Recognition of a Mesonia YbaB/EbfC family protein by a designed nanobody

The target was a YbaB/EbfC family nucleoid-associated protein from Mesonia: MFGDMMNKLQETQKKVEETKERLKNVSLQESTTDDLLKITISAAREIKHIEIADELLEDKEQLEDYLILTLNKAIQKANDMHEAEIAAVAKEGMPNIPGMDMFK

The starting binder was a nanobody: EVQLVESGGGLVQAGESLRLSCAASGSVSLDEWVGWYRQPPGKQREGVAAIWDGRTLIYAESVKGRFAISKANAKNTVYLQMNSLRPEDTAVYYCKVDDEGEEYWGQGTQVTVSS

Folding the sequences together gives this model.
């Protein structure tokens, strides 16, 4: 009984670490409703790409406002996915992302 | 009736780029799951890149940083930009769409990368 619990805990910890590595290859895109600013952030919470329309470059204050809003929203969504995927693997042994094991 | 039409494959030299396209026809949505898969010679089909739930991009480790998936909703088309191609990227590439519990596959397009 105790040895089985320890083995299961070790397997769960391994799955969680493997999931953290795979989440580096999962990205979320967040944009403003007018598509003038687009952010790509990984589910490991690293910003990968920022795309700024030329129109937005002509208004520094608008660009700064858009960056604050869009970056914070992107960070929140990436964190929510990261935490949800780790929780799913820790609780049920399987991630929410369908077919993730095919993407090695 | 749903059809997925792939294009853009061919023969290229290592280090070159290709852009694959998959145009979906019929009443199918690309909003749930659309992805690219490949089958290298003598190997099992493997995932390359996918868009899940409209905004989540998934890549195989072997193609991360070299390949980019995107879609154009107005054209109901998904793309795979393949940069810095290597001989090990040689495969038949398939697009797949999951929509409303159904799975749809294209016929495949051959990509051959010579050294």
């Amino acid at each position: 009984m105790f040895g089985d619990m320890m083995n299961k805990l070790q397997e769960t910890q391994k799955k969680v670490e493997e999931t953290k590595e795979r989440l580096k290859n999962v990205s979320l895109q967040e944009s403003t409703t007018d598509d003038l600013l687009k952010i790509t952030i990984s589910a490991a919470r690293e910003i990968k790409h920022i795309e700024i329309a030329d129109e937005l470059l002509e208004d520094k204050e608008q660009l700064e406002d858009y960056l604050i809003l869009t970056l914070n929203k992107a960070i929140q969504k990436a964190n929510d996915m990261h935490e949800a995927e780790i929780a799913a693997v820790a609780k049920e042994g399987m991630p929410n992302i369908p077919g993730m094991d095919m993407f090695k | 009736e749903v059809q997925l039409v792939e294009s853009g494959g061919g023969l290229v030299q290592a280090g070159e780029s290709l852009r694959l396209s998959c145009a979906a026809s019929g009443s199918v949505s690309l909003d749930e799951w659309v992805g690219w898969y490949r089958q290298p010679p003598g190997k099992q089909r493997e995932g390359v890149a996918a868009i899940w739930d409209g905004r989540t991009l998934i890549y195989a480790e072997s193609v991360k940083g070299r390949f980019a998936i995107s879609k154009a909703n107005a054209k109901n088309t998904v793309y795979l930009q393949m940069n810095s191609l290597r001989p090990e990227d040689t495969a038949v590439y398939y697009c797949k769409v999951d929509d409303e519990g159904e799975e749809y596959w294209g016929q495949g397009t051959q990509v051959t990368v010579s050294s």

The site comprised a strand around target Val26 to Leu28, helical residues Lys77 and Met81, and the largely nonpolar tail from Ile97 to Phe103. The binder's CDR2 region hydrogen bonded, backbone to backbone, with target Asn25, Ser27 and Gln29, while binder Trp33, Tyr37, Ala50, Trp52 and Ile58 lay against the tail. Numbering is sequential along each chain and follows no antibody scheme.

All structures and effects came from computation, and none from experiment. Each variant was made by mutating the incumbent, the best binder up to that point, and was compared with it.

The first variant changed tryptophan 33 to glycine, leucine 57 to methionine and tyrosine 59 to arginine, and was predicted to impair binding severely. It could not be placed reliably on the target. Glycine removed a ring that had covered target Pro98 and Phe103, but the two mutations facing the strand may also have mattered.

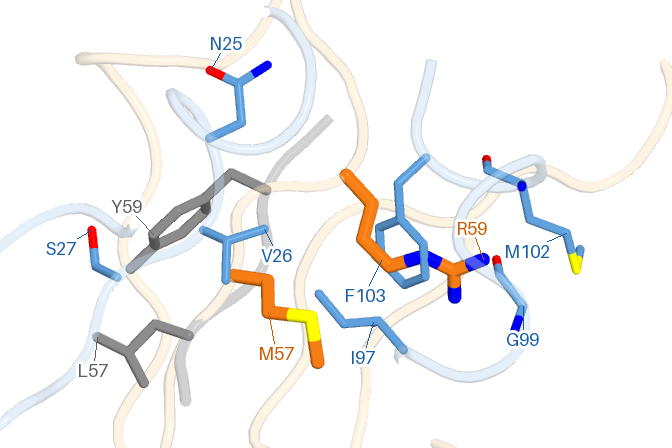
Leucine 57 to methionine and tyrosine 59 to arginine are overlaid on the earlier pose near target Asn25 and Ser27, with old side chains gray, new ones orange and target residues blue. The close-ups each come from a single predicted structure, whose polar contacts are dashed; the description keeps to bonds found in a majority of the models.

Mutating threonine 56 to tryptophan, leucine 57 to phenylalanine and tyrosine 59 to phenylalanine was predicted to improve binding, and this variant became the incumbent. Threonine had touched target Leu28 and Met81; the indole also reached Val26, Ser27 and Lys77. Binder positions 57 and 59 kept their backbone hydrogen bonds. Broader packing between strand and helix plausibly outweighed the loss of a salt bridge from binder Arg55 to target Glu30, although no mutation was tested alone.

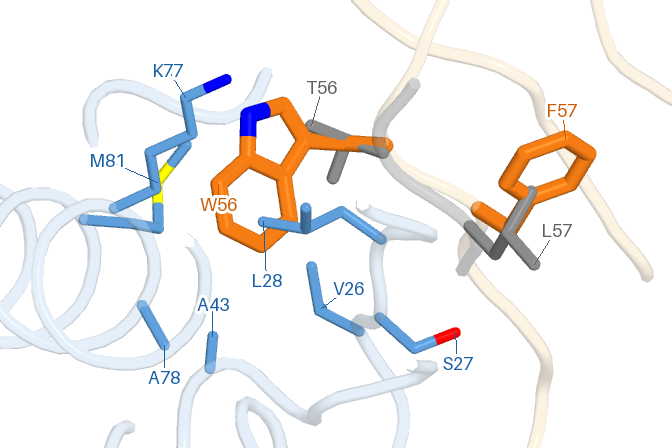
Threonine 56 to tryptophan and leucine 57 to phenylalanine are shown with target Ser27, Leu28, Lys77 and Met81.

With tryptophan 56 to aspartate and phenylalanine 59 to serine, predicted binding was greatly reduced. Binder Asp56 formed a salt bridge with target Lys77 and a hydrogen bond to the Gln29 backbone, but of the indole's packing it kept only Leu28. Binder Ser59 retained its backbone bond. The new polar contacts apparently could not replace buried aromatic surface.

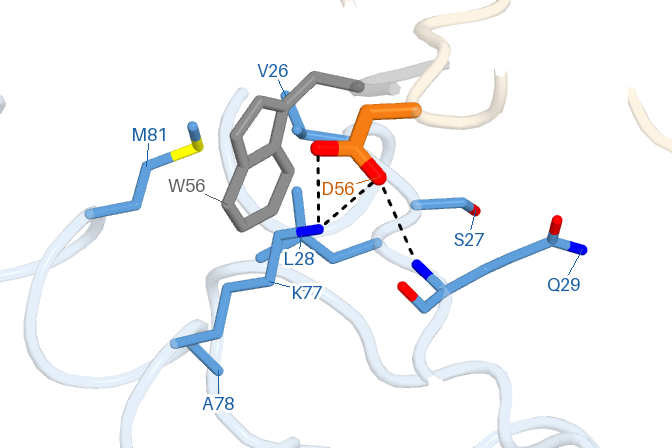
Tryptophan 56 to aspartate is shown with target Leu28, Gln29 and Lys77.

A variant carrying tryptophan 33 to methionine and phenylalanine 57 to threonine scored far below the incumbent and gave no dependable pose. Binder Trp33 had rested on target Ile97, Pro98 and Phe103. A flexible methionine might fit that surface less well, though its effect could not be separated from the threonine's.

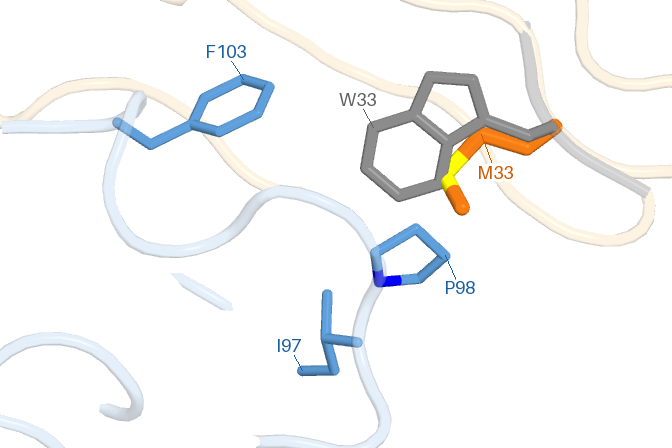
Tryptophan 33 to methionine is overlaid on the earlier pose beside target Ile97, Pro98 and Phe103.

Changing tryptophan 33 to tyrosine, tryptophan 56 to threonine and glutamate 103 to aspartate was predicted to be very damaging. The pose shifted: binder Thr56 hydrogen bonded to target Glu30 and Lys77, binder Tyr33 touched only target Ile97, and the backbone bond to target Ser27 disappeared. The smaller side chains may have let the binder slip along the site. Binder position 103 made no lasting contact in either form.

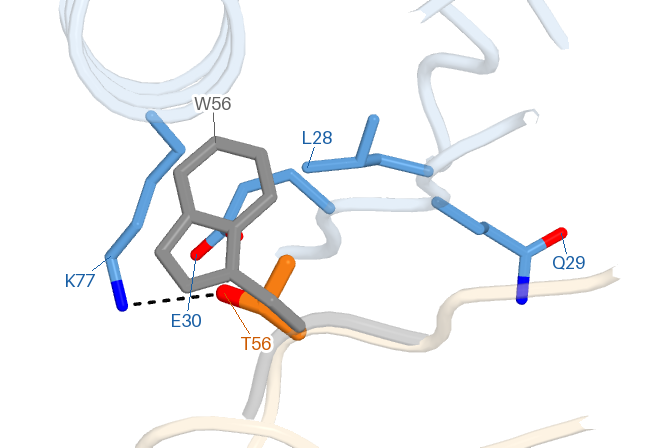
Tryptophan 56 to threonine appears near target Leu28, Glu30 and Lys77, with the old binder overlaid on the new pose.

The combination of alanine 50 to valine and phenylalanine 57 to leucine was expected to give a weaker binder. Both positions kept their contacts, but binder Tyr37 lost its packing against target Phe103. Valine, which touched the same ring, may have crowded it.

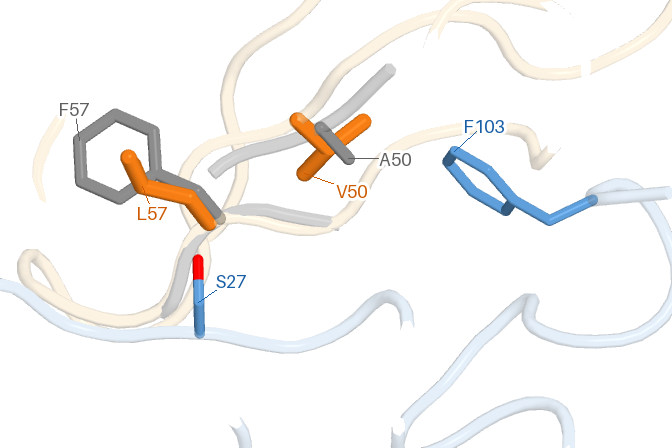
Alanine 50 to valine and phenylalanine 57 to leucine are shown with target Phe103 and Ser27.

Tryptophan 52 to valine, together with tryptophan 56 to methionine, was predicted to impair binding greatly. No reliable complex emerged. Binder Trp52 had spanned target Met81 and the tail from Asn96 to Pro98, so shrinking both rings probably weakened the hold on strand, helix and tail at once.

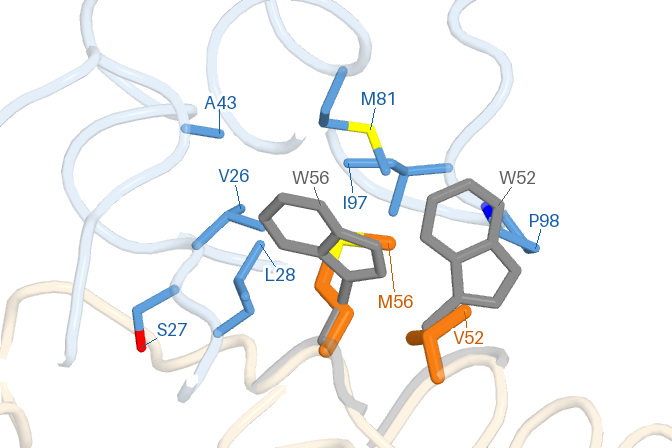
Tryptophan 52 to valine and tryptophan 56 to methionine are overlaid on the earlier pose near target Leu28, Met81 and Pro98.

The next variant combined alanine 50 to valine, tryptophan 56 to tyrosine and phenylalanine 59 to tryptophan, and scored far below the incumbent. Its placement was uncertain, leaving no new contacts to interpret. Keeping an aromatic ring at binder position 56 was not sufficient in this combination.

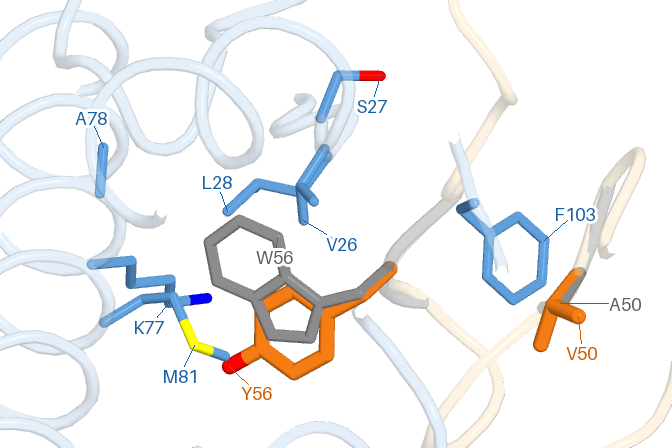
Tryptophan 56 to tyrosine and alanine 50 to valine are overlaid on the earlier pose near target Leu28, Met81 and Phe103.

After alanine 50 to methionine and tryptophan 56 to serine, predicted binding was reduced. Binder Ser56 exchanged the indole's packing for a hydrogen bond to target Lys77. Binder Met50 still touched target Phe103, but binder Trp33 no longer did, and the backbone bond to target Asn25 was lost. New contacts, including a salt bridge from binder Asp53 to target Lys77, may have softened the cost.

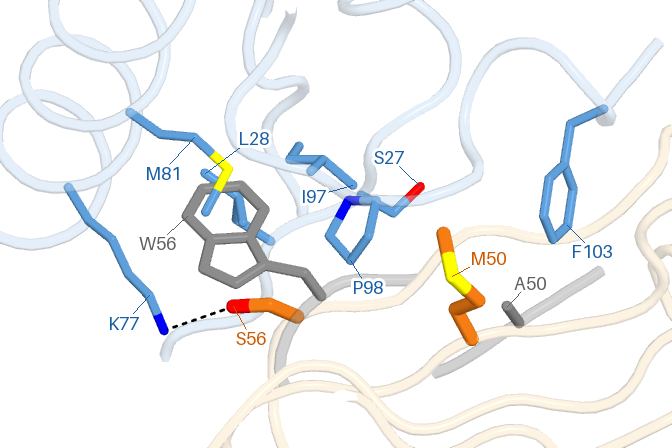
Tryptophan 56 to serine and alanine 50 to methionine are shown with target Lys77, Met81 and Phe103.

Pairing phenylalanine 57 to leucine with isoleucine 58 to valine was predicted to be damaging. The contacts did not explain why: the backbone bond to target Ser27 persisted, and valine met the same target residues, Val26, Met100 and Phe103. Being one carbon smaller, it perhaps filled that space less snugly.

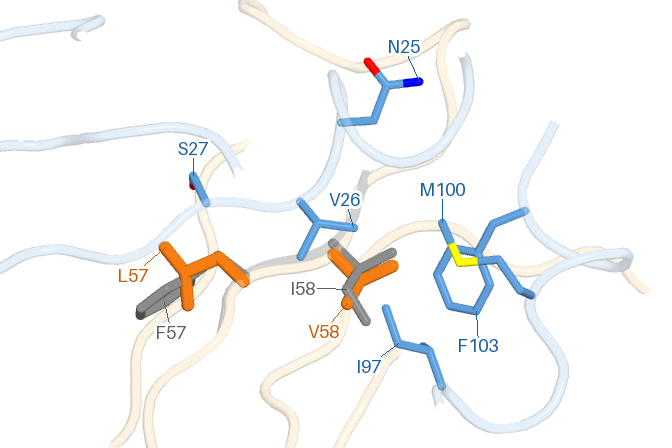
Isoleucine 58 to valine and phenylalanine 57 to leucine are shown with target Val26, Ser27, Met100 and Phe103.

Pairing arginine 55 to glutamine with phenylalanine 57 to leucine was predicted to be advantageous, and both mutations passed into the new incumbent. Binder residue 55 only grazed the target before and after, and binder Leu57 kept the backbone bond to target Ser27, so the contacts offered little explanation. Removing a positive charge near target Lys77 may have helped. The leucine had now appeared in both favorable and unfavorable variants, suggesting that its partners made the difference.

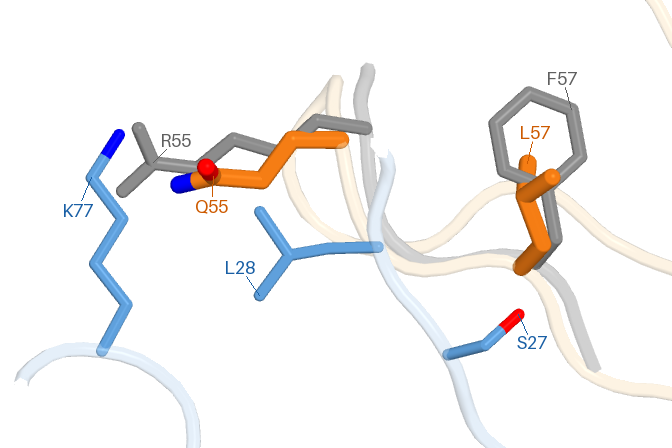
Arginine 55 to glutamine and phenylalanine 57 to leucine are shown with target Ser27, Leu28 and Lys77.

A variant with leucine 57 to arginine and isoleucine 58 to leucine was expected to be a much weaker binder. It had no trustworthy pose. Moving the side-chain branch could have spoiled the fit against target Val26, Met100 and Phe103, or the added charge could have been unwelcome beside the strand.

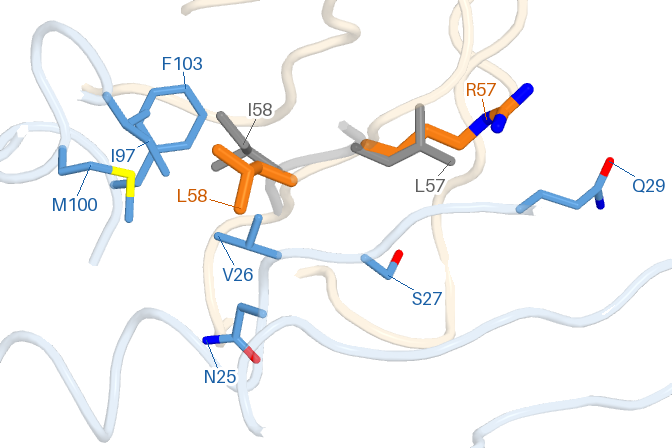
Leucine 57 to arginine and isoleucine 58 to leucine are overlaid on the earlier pose near target Val26, Ser27 and Phe103.

Predicted binding was sharply reduced by tryptophan 56 to phenylalanine with isoleucine 58 to methionine, and the binder's position became uncertain. In the incumbent, the indole had reached from the target strand to Ala43, Lys77 and Met81. Since both replacements were hydrophobic, size and shape seemed to matter as well as nonpolar character.

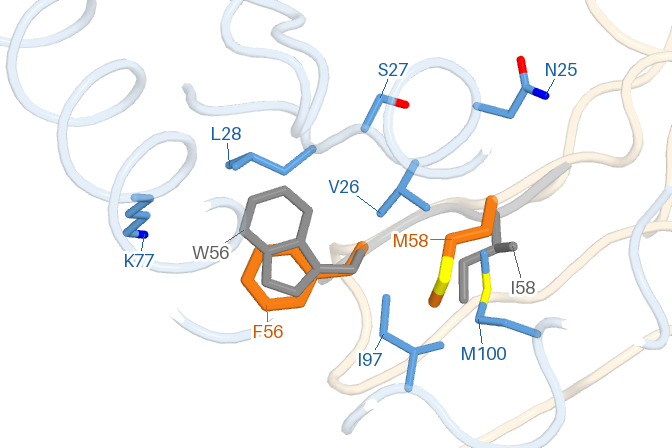
Tryptophan 56 to phenylalanine and isoleucine 58 to methionine are overlaid on the earlier pose near target Val26, Leu28 and Lys77.

Tryptophan 52 to methionine, tryptophan 56 to tyrosine and leucine 57 to glycine together scored far below the incumbent. No convincing arrangement was found. Both indoles that had met target Met81 were gone, and glycine may have loosened the backbone that paired with target Ser27.

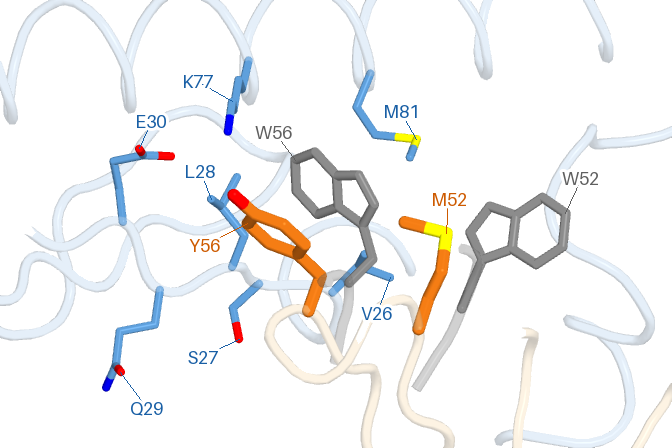
Tryptophan 52 to methionine and tryptophan 56 to tyrosine are overlaid on the earlier pose near target Leu28, Lys77 and Met81.

When tryptophan 52 to methionine was combined instead with tryptophan 56 to isoleucine, the result was again predicted to be very damaging, with no settled pose. Binder Leu57 was intact here, so replacing the two rings was enough. Aliphatic chains presumably lacked the broad faces needed around target Met81.

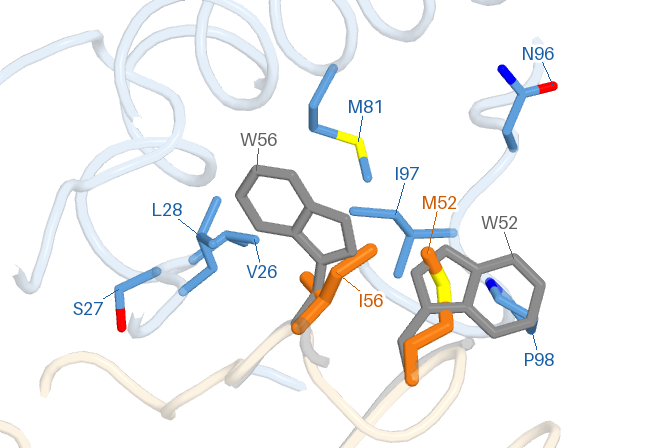
Tryptophan 52 to methionine and tryptophan 56 to isoleucine are overlaid on the earlier pose near target Leu28, Met81 and Ile97.

Mutating tryptophan 33 to serine and tryptophan 52 to tyrosine was predicted to improve binding, and the variant replaced the incumbent. Binder Tyr52 preserved the packing on target Met81, Ile97 and Pro98, while binder Ser33 kept only Pro98. Binder Arg45, Trp56 and Asp98 gained contacts with target Met102, Ala78 and Pro98, respectively, although some packing on target Met100 and Asn25 was lost. The smaller pair may have allowed the surrounding surfaces to settle closer.

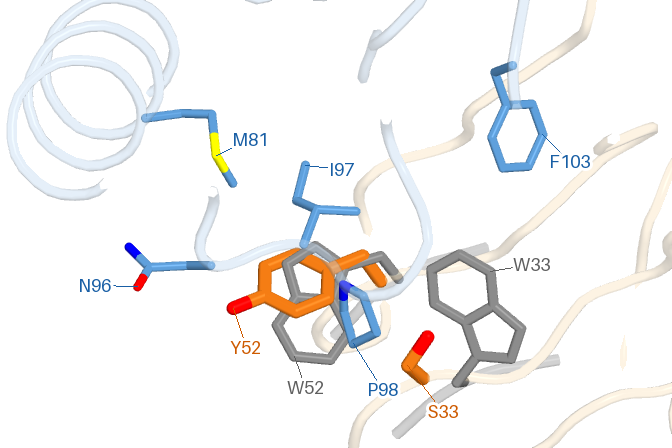
Tryptophan 33 to serine and tryptophan 52 to tyrosine are shown with target Met81, Ile97, Pro98 and Phe103.

With tryptophan 56 to arginine and leucine 57 to phenylalanine, the nanobody was expected to be a far weaker binder, and it could not be positioned reliably. Phenylalanine had been present in an earlier incumbent, making arginine the likelier cause. It would have brought positive charge into a mostly nonpolar patch beside target Lys77.

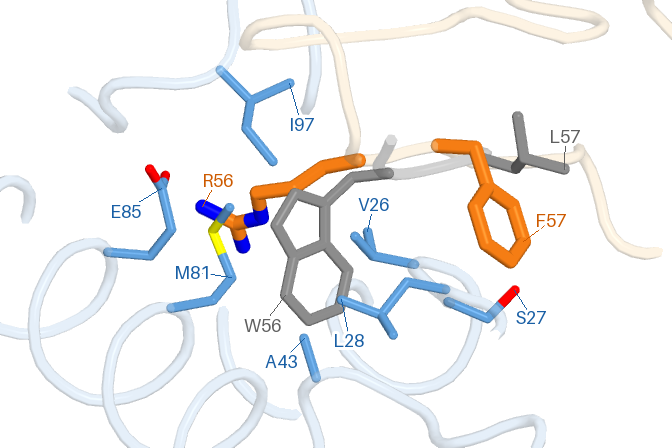
Tryptophan 56 to arginine and leucine 57 to phenylalanine are overlaid on the earlier pose near target Ser27, Leu28, Ala43 and Met81.

Changing tyrosine 52 to leucine and tryptophan 56 to threonine was predicted to impair binding severely. The modelled complex was unreliable, as in every variant that removed both rings. Their joint coverage of the target from Val26 across Met81 to Pro98 was probably beyond these smaller side chains.

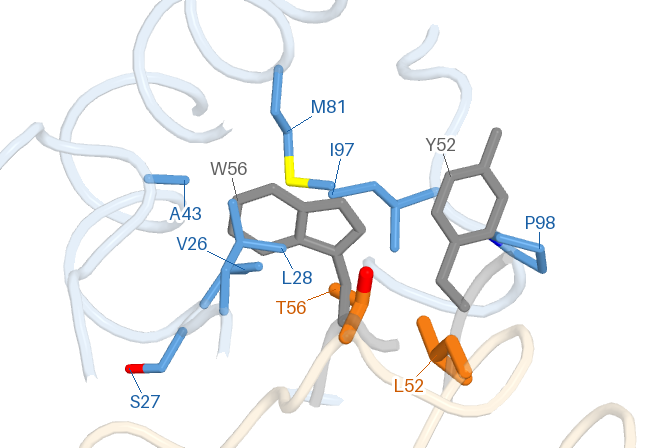
Tyrosine 52 to leucine and tryptophan 56 to threonine are shown with target Val26, Met81 and Pro98.

Serine 33 to arginine with aspartate 98 to leucine scored far below the incumbent. Both original residues had lain against target Pro98. Arginine merely brushed target Asn96 and Pro98, leucine made no steady contact, and binder Arg45 lost target Met102, suggesting a looser hold on the tail.

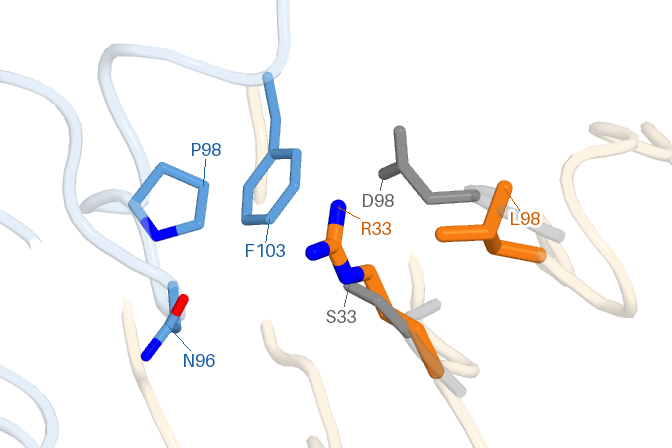
Serine 33 to arginine and aspartate 98 to leucine are shown with target Asn96, Pro98 and Phe103.

The best design overall carried tryptophan 33 to serine, tryptophan 52 to tyrosine, arginine 55 to glutamine, threonine 56 to tryptophan and tyrosine 59 to phenylalanine, with position 57 restored to leucine. It was expected to be a much stronger binder than the starting nanobody, and its interface was modelled with confidence.

Its sequence was: EVQLVESGGGLVQAGESLRLSCAASGSVSLDESVGWYRQPPGKQREGVAAIYDGQWLIFAESVKGRFAISKANAKNTVYLQMNSLRPEDTAVYYCKVDDEGEEYWGQGTQVTVSS

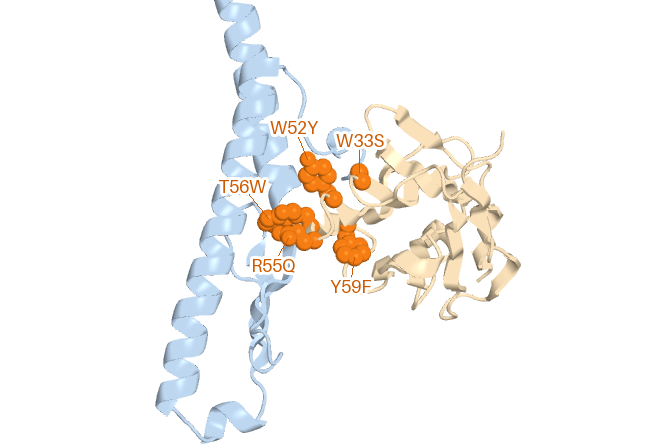
The final complex is shown with the target pale blue, the binder pale orange and side chains that differ from the start as orange spheres.

The predictions favored a binder that paired its backbone with the target strand and packed the adjoining nonpolar surface closely. They favored tryptophan at binder position 56, between target Val26, Leu28, Ala43 and the helix; every variant that replaced it scored lower, though always alongside other mutations. Binder position 52 suited an aromatic ring against target Met81, Ile97 and Pro98, best as tyrosine accompanied by serine at 33. Binder Ile58 and a small Ala50 were preferred beside target Phe103, and a neutral Gln55 with Leu57 at the edge.

Binder positions 57 and 59 contributed mainly backbone hydrogen bonds to target Ser27 and Asn25, while binder Tyr37, Arg45, Gly47, Glu61 and Asp98 held the tail. The predictions argued against trading the indole at 56 for charged or polar contacts, removing the rings at 52 and 56 together, combining arginine at 33 with leucine at 98, and assuming that any hydrophobic residue could stand in at 50 or 58.